The bacterial DUF4007 domain-containing protein poses a problem of mixed chemistry. At the site considered here, helices and loops place charged side chains beside nonpolar ones and exposed backbone groups, so a partner must cover the greasy surface while compensating the polar atoms it takes out of water. The partner is a 116-residue nanobody. All structures and binding effects described here are predicted by computation, not measured.

Target sequence: MKNRQSRLDTMERLGFKQSKAGAHLARTMMLDELTSLLAYVDRLEATRADYEKAIKEDNCLGKPSAKARALTARHLVDLYALDPSVALFRNLLFFWKRDPEGRKLLALLCAYARDPILRLSAPIIQNSSPGQAISTQDMADLIEKTFPGRFSPAMLKSAAQNLNGTWTSSGHLIGKRNKFRSKASPTAGAVAYALLLGYLTGAGGLGLFGTEYASLLDCGRDKAIDLAEEAARRGWITFKRVGDVIELGFRNLTTDTEREWLRELC

Starting nanobody: EVQLVESGGGLVQAGGSLRLFCAASGFTVRHSYIAWLRQAPGKRREWVALIDSIEFTAYADSVKDRFTISRDNAKNTVSLQMNSLKPEDTAIYFCARFELGGGFLWGQGTQVTVSS

Structure prediction before any mutation:
Amino acid sequence: MKNRQSRLDTMERLGFKQSKAGAHLARTMMLDELTSLLAYVDRLEATRADYEKAIKEDNCLGKPSAKARALTARHLVDLYALDPSVALFRNLLFFWKRDPEGRKLLALLCAYARDPILRLSAPIIQNSSPGQAISTQDMADLIEKTFPGRFSPAMLKSAAQNLNGTWTSSGHLIGKRNKFRSKASPTAGAVAYALLLGYLTGAGGLGLFGTEYASLLDCGRDKAIDLAEEAARRGWITFKRVGDVIELGFRNLTTDTEREWLRELC
Amino acid sequence: EVQLVESGGGLVQAGGSLRLFCAASGFTVRHSYIAWLRQAPGKRREWVALIDSIEFTAYADSVKDRFTISRDNAKNTVSLQMNSLKPEDTAIYFCARFELGGGFLWGQGTQVTVSS
């Protein structure tokens, strides 16, 4: 109990969300809105209040009403925190700017860490072979079985469509009306971010490649290591191999305070 | 070699309890997304319970409030405590982990039989 609660508190401070209703009950991971928002608010020091002002007051996302703007801001905060003091969002920004081809996976990884409904759906995707059809009904059934009687059939259908929409935006699914398992396209930044998420939960060494975050990259270990080495060549992470031992470092992506929190969990 | 081995299955009377274990080798359960699934005779494999690396847990409605998934990091195991067992819980129980590159790593399963 003591160590579990302390770890959960630390994970929440880093930006992970363990439980609570996720944004996918009402929205996708909103990749287009995130892209527009980060293009509009192009400042490293921007606070959550700055992002909220851009959405609500400047209407940078072009929503038709004040209520729509407020809901949009709330969901984007739920998905991404929009707070650079939070490690998950600060590093999303870091890689977003430096690895534009990885943005689909970067957004997915951050949303996945923060949305329990999205996490709940991952087994459906991961237990499917490329080309296999993915049914909206399977997603809806999973939600209903997990939260029986909580949602109307229309709400279940909408949530399932949002989940499939997110997995399509990330590249794990392809199609419009009918969805099929595809393979995501990992990049050096997406790999580095996935490894960082594992590190923040306490993984190290080769164990960083065996986490649930690494599994979302849709590539084998050799490919993931190659991309991690590329990320290291770009100076984003440190990567050292001595014989069969791999060491990765994330000092450039974490603060002294965050590393102190992680040490206290040991 | 990465492996999952289930144990703890057996025959139990309705209303009884049983605790299943999933022992991992070659990886650490603390940082893994682990699920329990079950397959009754003539039926499809169905999801039962899951636990992720930040301690999010979820249960199928049919087992909610009766089953508890937990993790023992020191022993590198995941367990499923099953209380108030019903004949409908009779199945082969599997644990599974997300495989790097997609899919699941499966154990071989352990039989649970609940008599009326």
């Amino acid at each position: 109990m003591k160590n579990r609660q302390s770890r959960l508190d630390t994970m929440e401070r880093l930006g992970f969300k363990q439980s609570k209703a996720g944004a996918h009950l009402a929205r996708t991971m909103m990749l287009d809105e995130l892209t527009s928002l980060l293009a509009y608010v192009d400042r490293l020091e921007a606070t959550r209040a700055d992002y909220e002002k851009a959405i609500k007051e400047d209407n940078c996302l072009g929503k038709p009403s004040a209520k729509a703007r407020a809901l949009t801001a709330r969901h984007l905060v739920d998905l991404y925190a929009l707070d650079p003091s939070v490690a998950l969002f600060r590093n999303l920004l870091f890689f977003w700017k430096r690895d534009p081809e990885g943005r689909k996976l970067l957004a997915l990884l951050c949303a996945y860490a923060r949305d329990p409904i999205l996490r709940l759906s991952a087994p459906i995707i991961q237990n499917s072979s490329p080309g296999q059809a993915i049914s909206t009904q399977d997603m809806a059934d999973l939600i209903e079985k997990t939260f029986p009687g909580r949602f109307s059939p229309a709400m279940l259908k909408s949530a399932a469509q949002n989940l499939n929409g997110t997995w399509t935006s990330s590249g794990h699914l392809i199609g419009k009306r009918n969805k099929f398992r595809s393979k995501a396209s990992p990049t050096a930044g997406a790999v580095a971010y996935a490894l960082l998420l594992g590190y923040l939960t306490g993984a190290g060494g080769l164990g960083l490649f065996g986490t649930e975050y690494a599994s979302l990259l849709d590539c084998g270990r050799d490919k993931a290591i190659d991309l991690a080495e590329e990320a290291a060549r770009r100076g984003w992470i440190t990567f050292k191999r001595v014989g069969d031992v791999i060491e990765l470092g994330f000092r450039n992506l974490t603060t002294d305070t965050e590393r102190e929190w992680l040490r206290e969990l040991c | 070699e990465v492996q999952l081995v289930e144990s703890g299955g057996g025959l139990v009377q309705a209303g009884g309890s049983l605790r299943l274990f999933c022992a991992a080798s070659g990886f650490t359960v603390r940082h893994s997304y682990i699920a329990w699934l079950r397959q009754a005779p003539g039926k499809r494999r169905e999801w039962v319970a899951l636990i992720d690396s930040i301690e999010f847990t979820a249960y199928a409605d049919s087992v909610k409030d009766r089953f508890t998934i937990s993790r023992d990091n020191a022993k590198n195991t995941v367990s499923l405590q099953m209380n108030s067992l019903k004949p409908e819980d009779t199945a082969i129980y599997f644990c599974a982990r997300f495989e790097l590159g997609g899919g699941f790593l499966w154990g071989q399963g352990t039989q649970v039989t609940v008599s009326s």

Residues are numbered sequentially along each chain, not by an antibody scheme. Each step mutates the nanobody and is compared with the reference, the best design up to that point.

The first step is Ser53Tyr + Ile54Ser, in CDR2. Ser53 hydrogen-bonds to target Arg7, Glu212 and Tyr213, while Ile54 rests against target Met11, Phe16 and Arg119. Per the model, the pair probably lowers affinity greatly, and the starting design remains the reference. No reliable binding geometry emerges. Crowding at 53 and lost nonpolar contact at 54 are both plausible causes, which this step cannot separate.

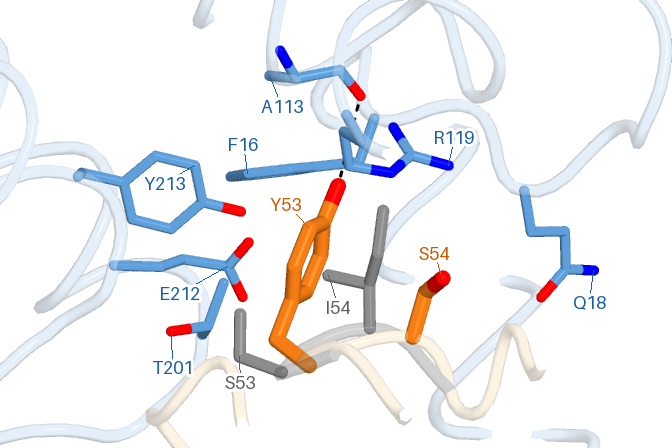
Ser53Tyr + Ile54Ser, with old side chains in gray, new ones in orange, and target residues including Phe16, Arg119, Glu212 and Tyr213 in blue. Each close-up shows one of several predicted models, with close polar atoms joined by dashes; the description keeps to bonds found in a majority of the models.

Asp52Lys reverses the charge of a CDR2 residue that forms a salt bridge with target Arg119 while lying near target Glu212. Predicted affinity stands far below that of the reference, and the mutation is dropped. The variant cannot be placed on the target with confidence. The likely inference is that pairing with the arginine matters more than relieving repulsion from the glutamate.

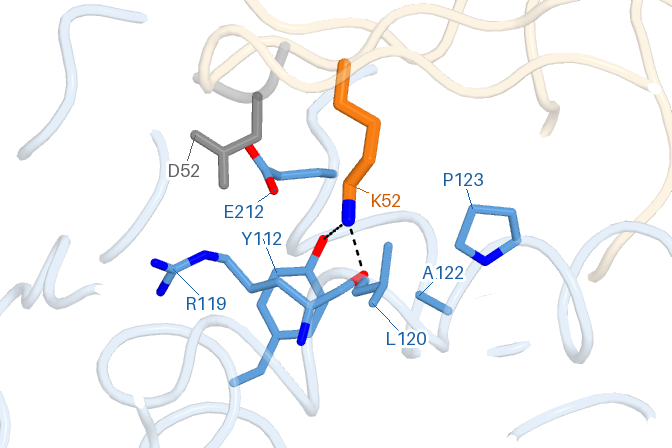
Asp52Lys beside target Tyr112, Arg119 and Glu212.

Ser53Asn substitutes an amide for the hydroxyl that hydrogen-bonds to target Glu212 and Tyr213. The variant shows much poorer modelled binding, so serine stays. There is no dependable structure to inspect, but polarity alone appears insufficient: the larger amide may not fit where the hydroxyl does.

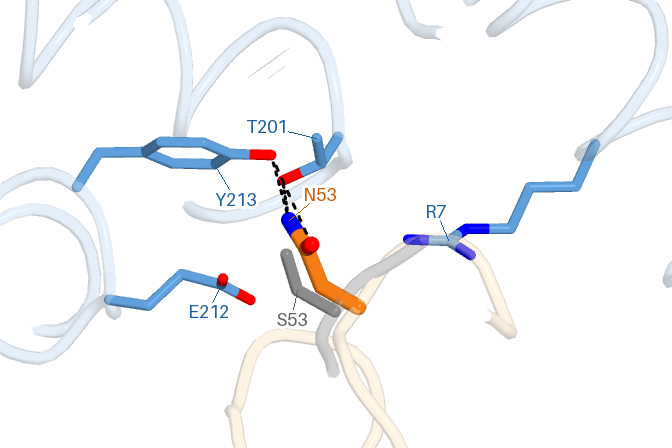
Ser53Asn among target Arg7, Thr201, Glu212 and Tyr213.

Tyr33Arg alters CDR1, where the tyrosine lies against target Pro123 and Glu212 and hydrogen-bonds to the backbone of target Arg119. Put simply, the nanobody is expected to stick far less tightly, and the mutation is set aside. Its bound position is uncertain. Arginine removes the aromatic ring and would bring positive charge near the target's Arg119, and either could be costly.

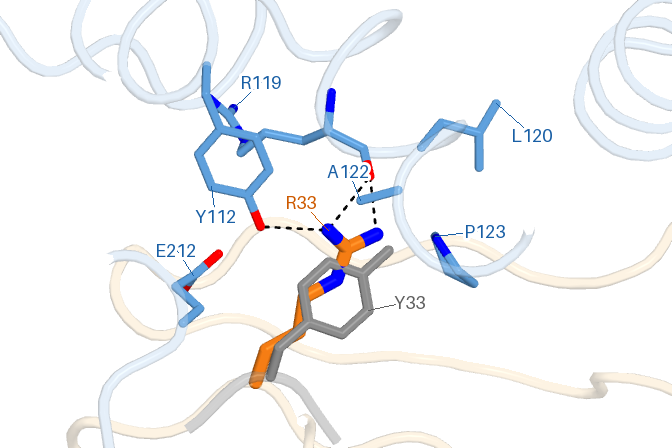
Tyr33Arg with target Arg119, Pro123 and Glu212.

Tyr33Phe removes only the hydroxyl of that tyrosine, the group that reaches the target's Arg119 backbone. According to the model, affinity probably changes little, and the reference keeps tyrosine. Phenylalanine loses the hydrogen bond but still covers target Pro123 and Glu212; elsewhere, nanobody Arg71 no longer sits near the like charge of target Arg7. Together with the arginine result, this suggests that the ring supplies most of the position's value.

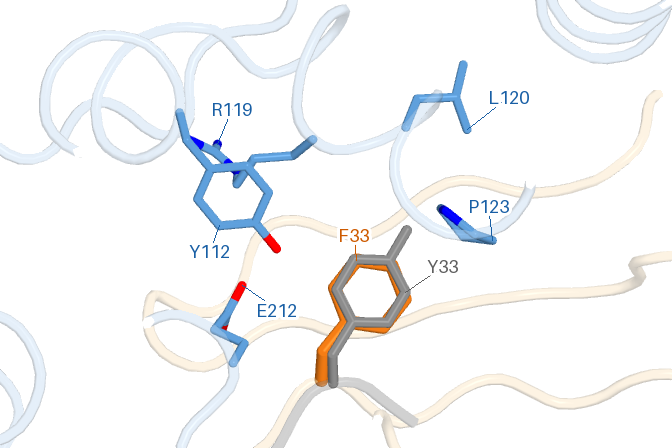
Tyr33Phe near target Arg119, Leu120, Pro123 and Glu212.

Ser53Lys puts a long cation in place of the serine bonded to target Arg7, Glu212 and Tyr213. Computed affinity falls far below that of the reference, which is retained. The model settles on no clear complex. Although lysine could in principle pair with the glutamate, it shares with asparagine and tyrosine a greater bulk than serine, which points to limited room.

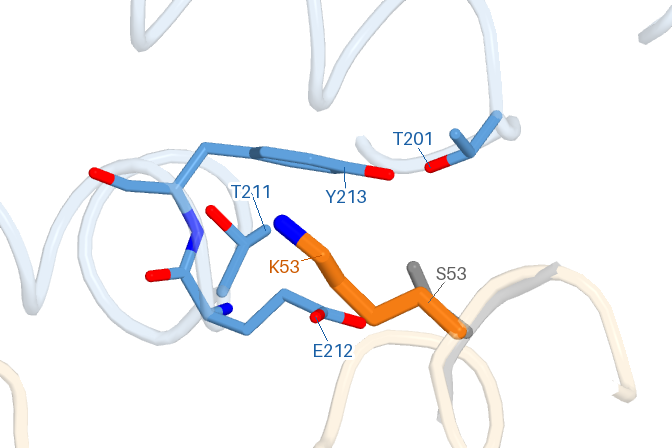
Ser53Lys, laid onto the earlier design's pose, with target Thr201, Thr211, Glu212 and Tyr213.

Ile54Thr + Gly102Ser changes two loops. Ile54 contacts target Met11, Phe16 and Arg119, whereas Gly102, in CDR3, only grazes target Gln126, Arg181, Ser215 and Asp218. The variant shows essentially unchanged predicted binding and is not carried forward. Thr54 hydrogen-bonds to target Arg119 and meets target Gln18 through packing and a backbone hydrogen bond, while Ser102 finds no lasting partner. New polar contacts may offset lost nonpolar ones, though neither mutation is tested alone.

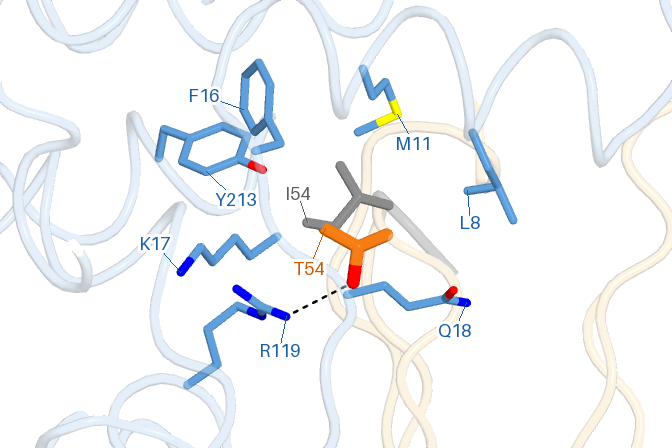
Ile54Thr amid target Met11, Phe16, Gln18 and Arg119.

Tyr33His + Ile54Tyr replaces both the ring lying on target Pro123 and Glu212 and the aliphatic chain touching target Met11, Phe16 and Arg119. In short, the nanobody is predicted to hold much less tightly, and neither mutation is kept. No trustworthy contacts can be assigned. Histidine offers a smaller, more polar ring and tyrosine may overfill position 54, but the share of each is unknown.

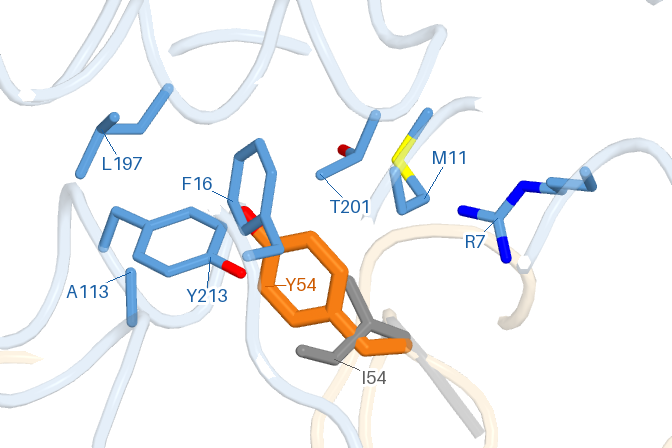
Ile54Tyr, superimposed on the earlier design's pose, with target Met11, Phe16, Ala113 and Tyr213.

Ile54Leu moves a methyl branch within the side chain that meets target Met11, Phe16 and Arg119. Per the model, this probably boosts affinity greatly, and the variant becomes the reference. Leu54 keeps target Met11 and Phe16 and trades Arg119 for Gln18, with which it also forms a backbone hydrogen bond. Nanobody Tyr33 now leans on target Arg119, while nanobody Phe98 loses touch with target Glu212. Since the threonine variant also reaches Gln18 without a net gain, leucine's advantage plausibly lies in doing so while preserving the nonpolar contacts.

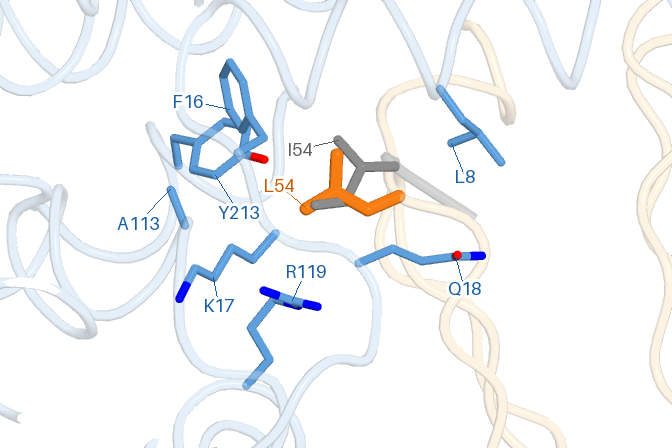
Ile54Leu with target Phe16, Gln18 and Arg119.

Leu54Phe introduces a ring where leucine fits against target Met11, Phe16 and Gln18. Predicted affinity stands far below that of the reference, so leucine remains. The variant has no well-defined placement. As with tyrosine here, a large, rigid ring may exceed the available space.

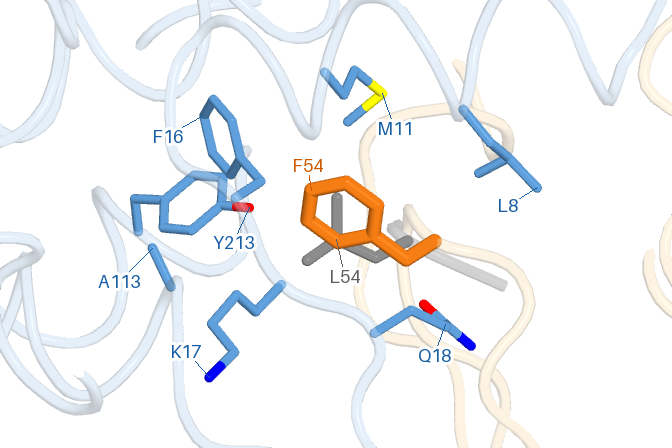
Leu54Phe among target Leu8, Met11, Phe16 and Gln18.

Asp52His replaces the carboxylate paired with target Arg119 by a mostly neutral ring. The variant shows much poorer computed binding and is discarded. Its geometry on the target is unresolved. Histidine and lysine both remove the negative charge, which supports a need for the salt bridge, although both also add bulk.

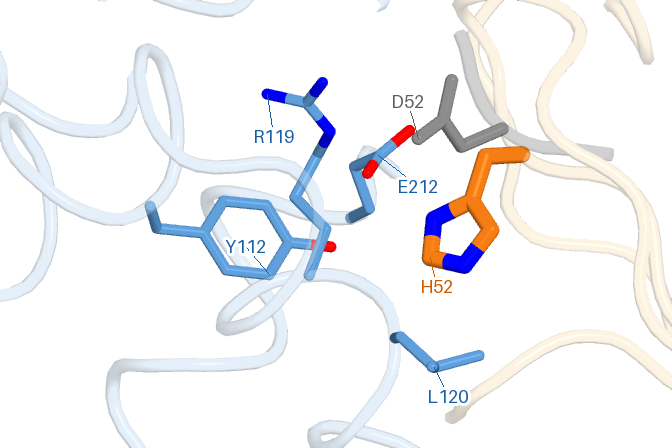
Asp52His beside target Tyr112, Arg119, Leu120 and Glu212.

Leu100Met changes a CDR3 residue that rests on target Ala214, Gly220 and Arg221. Put simply, the nanobody is expected to stick more tightly, and Met100 joins Leu54 in the reference. Methionine keeps those contacts, reaches target Ala224 and recovers target Phe209, which leucine touches in the starting design. Its longer, unbranched chain probably follows this surface more closely.

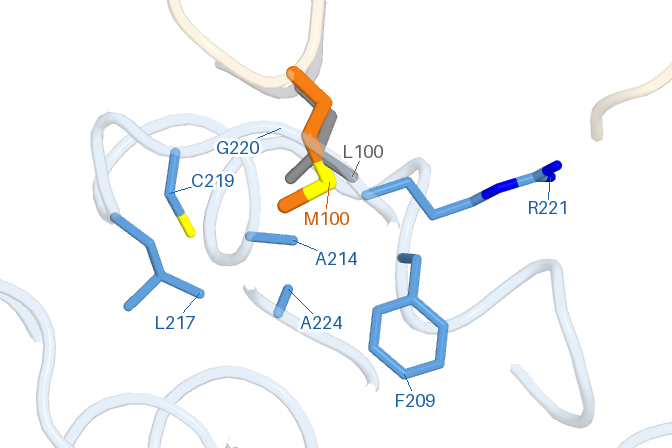
Leu100Met with target Phe209, Ala214, Arg221 and Ala224.

Glu55Asp shortens a CDR2 acid that lies along target Arg4 and Leu8 and makes a backbone hydrogen bond with target Gln18. The model suggests that affinity is about the same, and glutamate is retained. Asp55 keeps the hydrogen bond and forms a salt bridge with target Arg4 but leaves Leu8, while nanobody Asp61 gains contact with target Lys145. These gains and losses may roughly cancel.

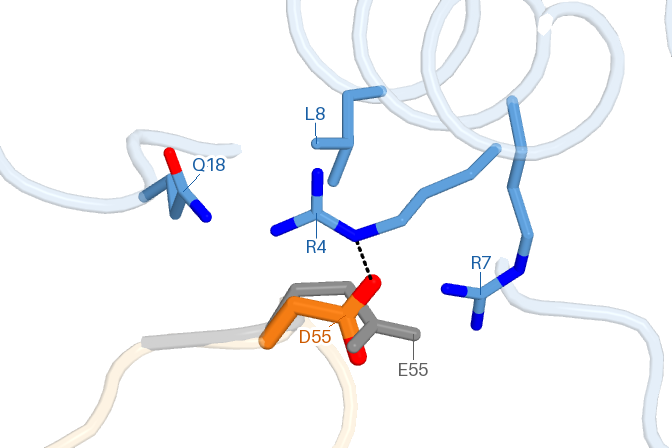
Glu55Asp near target Arg4, Arg7, Leu8 and Gln18.

Phe98Tyr adds a hydroxyl to a CDR3 ring that, in the current reference, is surrounded by target Ala122, Pro123, Gln126, Glu212 and Ser215. Modelled affinity drops far below that of the reference, and the mutation is rejected. No convincing complex is obtained. The enclosure may offer the hydroxyl neither room nor a suitably placed partner.

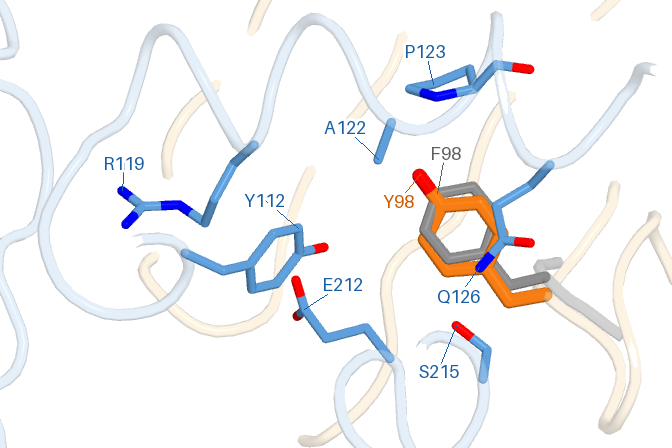
Phe98Tyr amid target Ala122, Pro123, Gln126, Glu212 and Ser215.

Phe56Thr + Met100Phe removes a CDR2 ring from target Ser19 and Pro116 and installs one where methionine touches target Phe209, Ala214, Gly220, Arg221 and Ala224. The variant shows far poorer predicted binding, leaving the reference unchanged. Thr56 hydrogen-bonds to target Arg119, Phe100 has the same neighbours as methionine, and nanobody Leu54 no longer packs against target Gln18. Lost packing around CDR2 is a plausible cause, but a poor fit of Phe100 cannot be excluded.

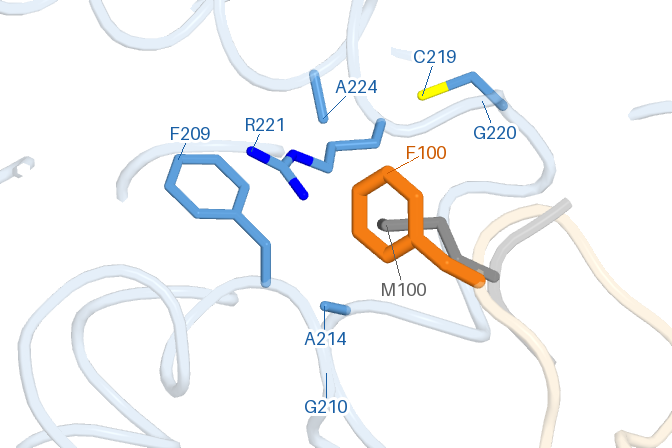
Met100Phe with target Phe209, Ala214, Gly220, Arg221 and Ala224.

Phe98Leu + Phe104Leu makes two CDR3 aromatics aliphatic. Phe98 sits among target Ala122, Pro123, Gln126, Glu212 and Ser215, and Phe104 lies on target Pro123 and Asn127. In plain terms, the nanobody is predicted to hold more tightly, and this variant becomes the reference. Leu98 retains only target Pro123 and Gln126, and Leu104 only Asn127. Meanwhile, nanobody His31 gains contact with target Thr211, and nanobody Tyr33 hydrogen-bonds to the backbone of target Leu120. The leucines' own contacts do not explain the gain. Smaller side chains may let CDR1 settle closer, but neither mutation can be credited alone.

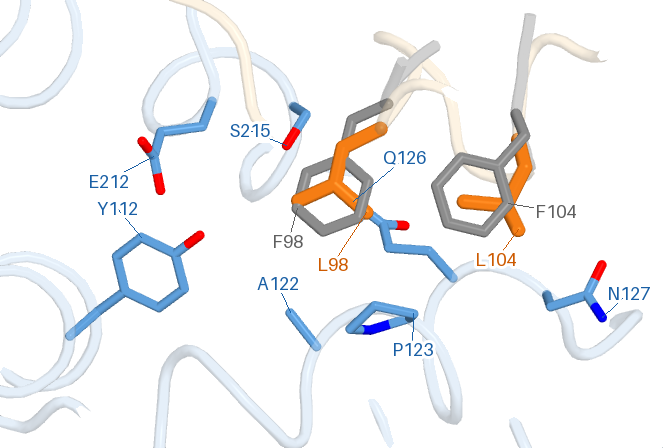
Phe98Leu + Phe104Leu beside target Pro123, Gln126, Asn127 and Glu212.

The best design overall carries Ile54Leu + Phe98Leu + Leu100Met + Phe104Leu. It is predicted to bind far better than the starting nanobody, and its interface is modelled with confidence.

Final nanobody: EVQLVESGGGLVQAGGSLRLFCAASGFTVRHSYIAWLRQAPGKRREWVALIDSLEFTAYADSVKDRFTISRDNAKNTVSLQMNSLKPEDTAIYFCARLEMGGGLLWGQGTQVTVSS

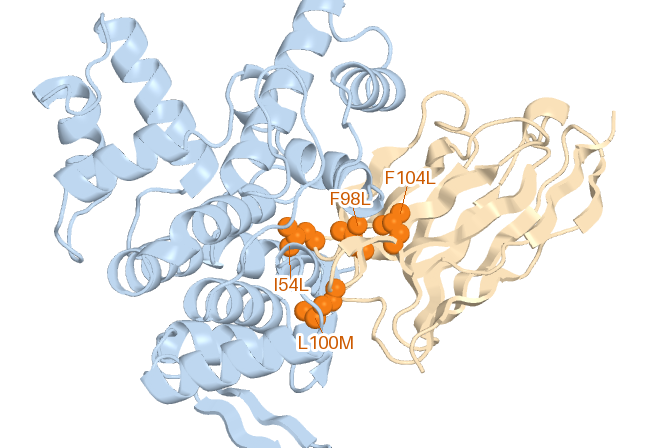
The whole final complex, with the target in pale blue, the nanobody in pale orange and side chains that differ from the start as orange spheres.

Against this target, the predictions favor a closely fitted CDR2: aspartate at 52 to pair with target Arg119, a small serine at 53 to hydrogen-bond with target Glu212, and leucine at 54 against target Met11, Phe16 and Gln18. Either acid serves at 55, and Phe56 is prudent to keep, though it is never changed alone. In CDR1, position 33 accepts tyrosine or phenylalanine against target Pro123. In CDR3, they favor methionine at 100, reaching target Phe209 and Ala224, and leucines together at 98 and 104.

They disfavor losing the acid at 52, enlarging 53, and placing an aromatic ring at 54, arginine at 33 or tyrosine at 98. The predicted gains come from reshaping nonpolar side chains while leaving the nanobody's polar anchors, Asp52 and Ser53, in place.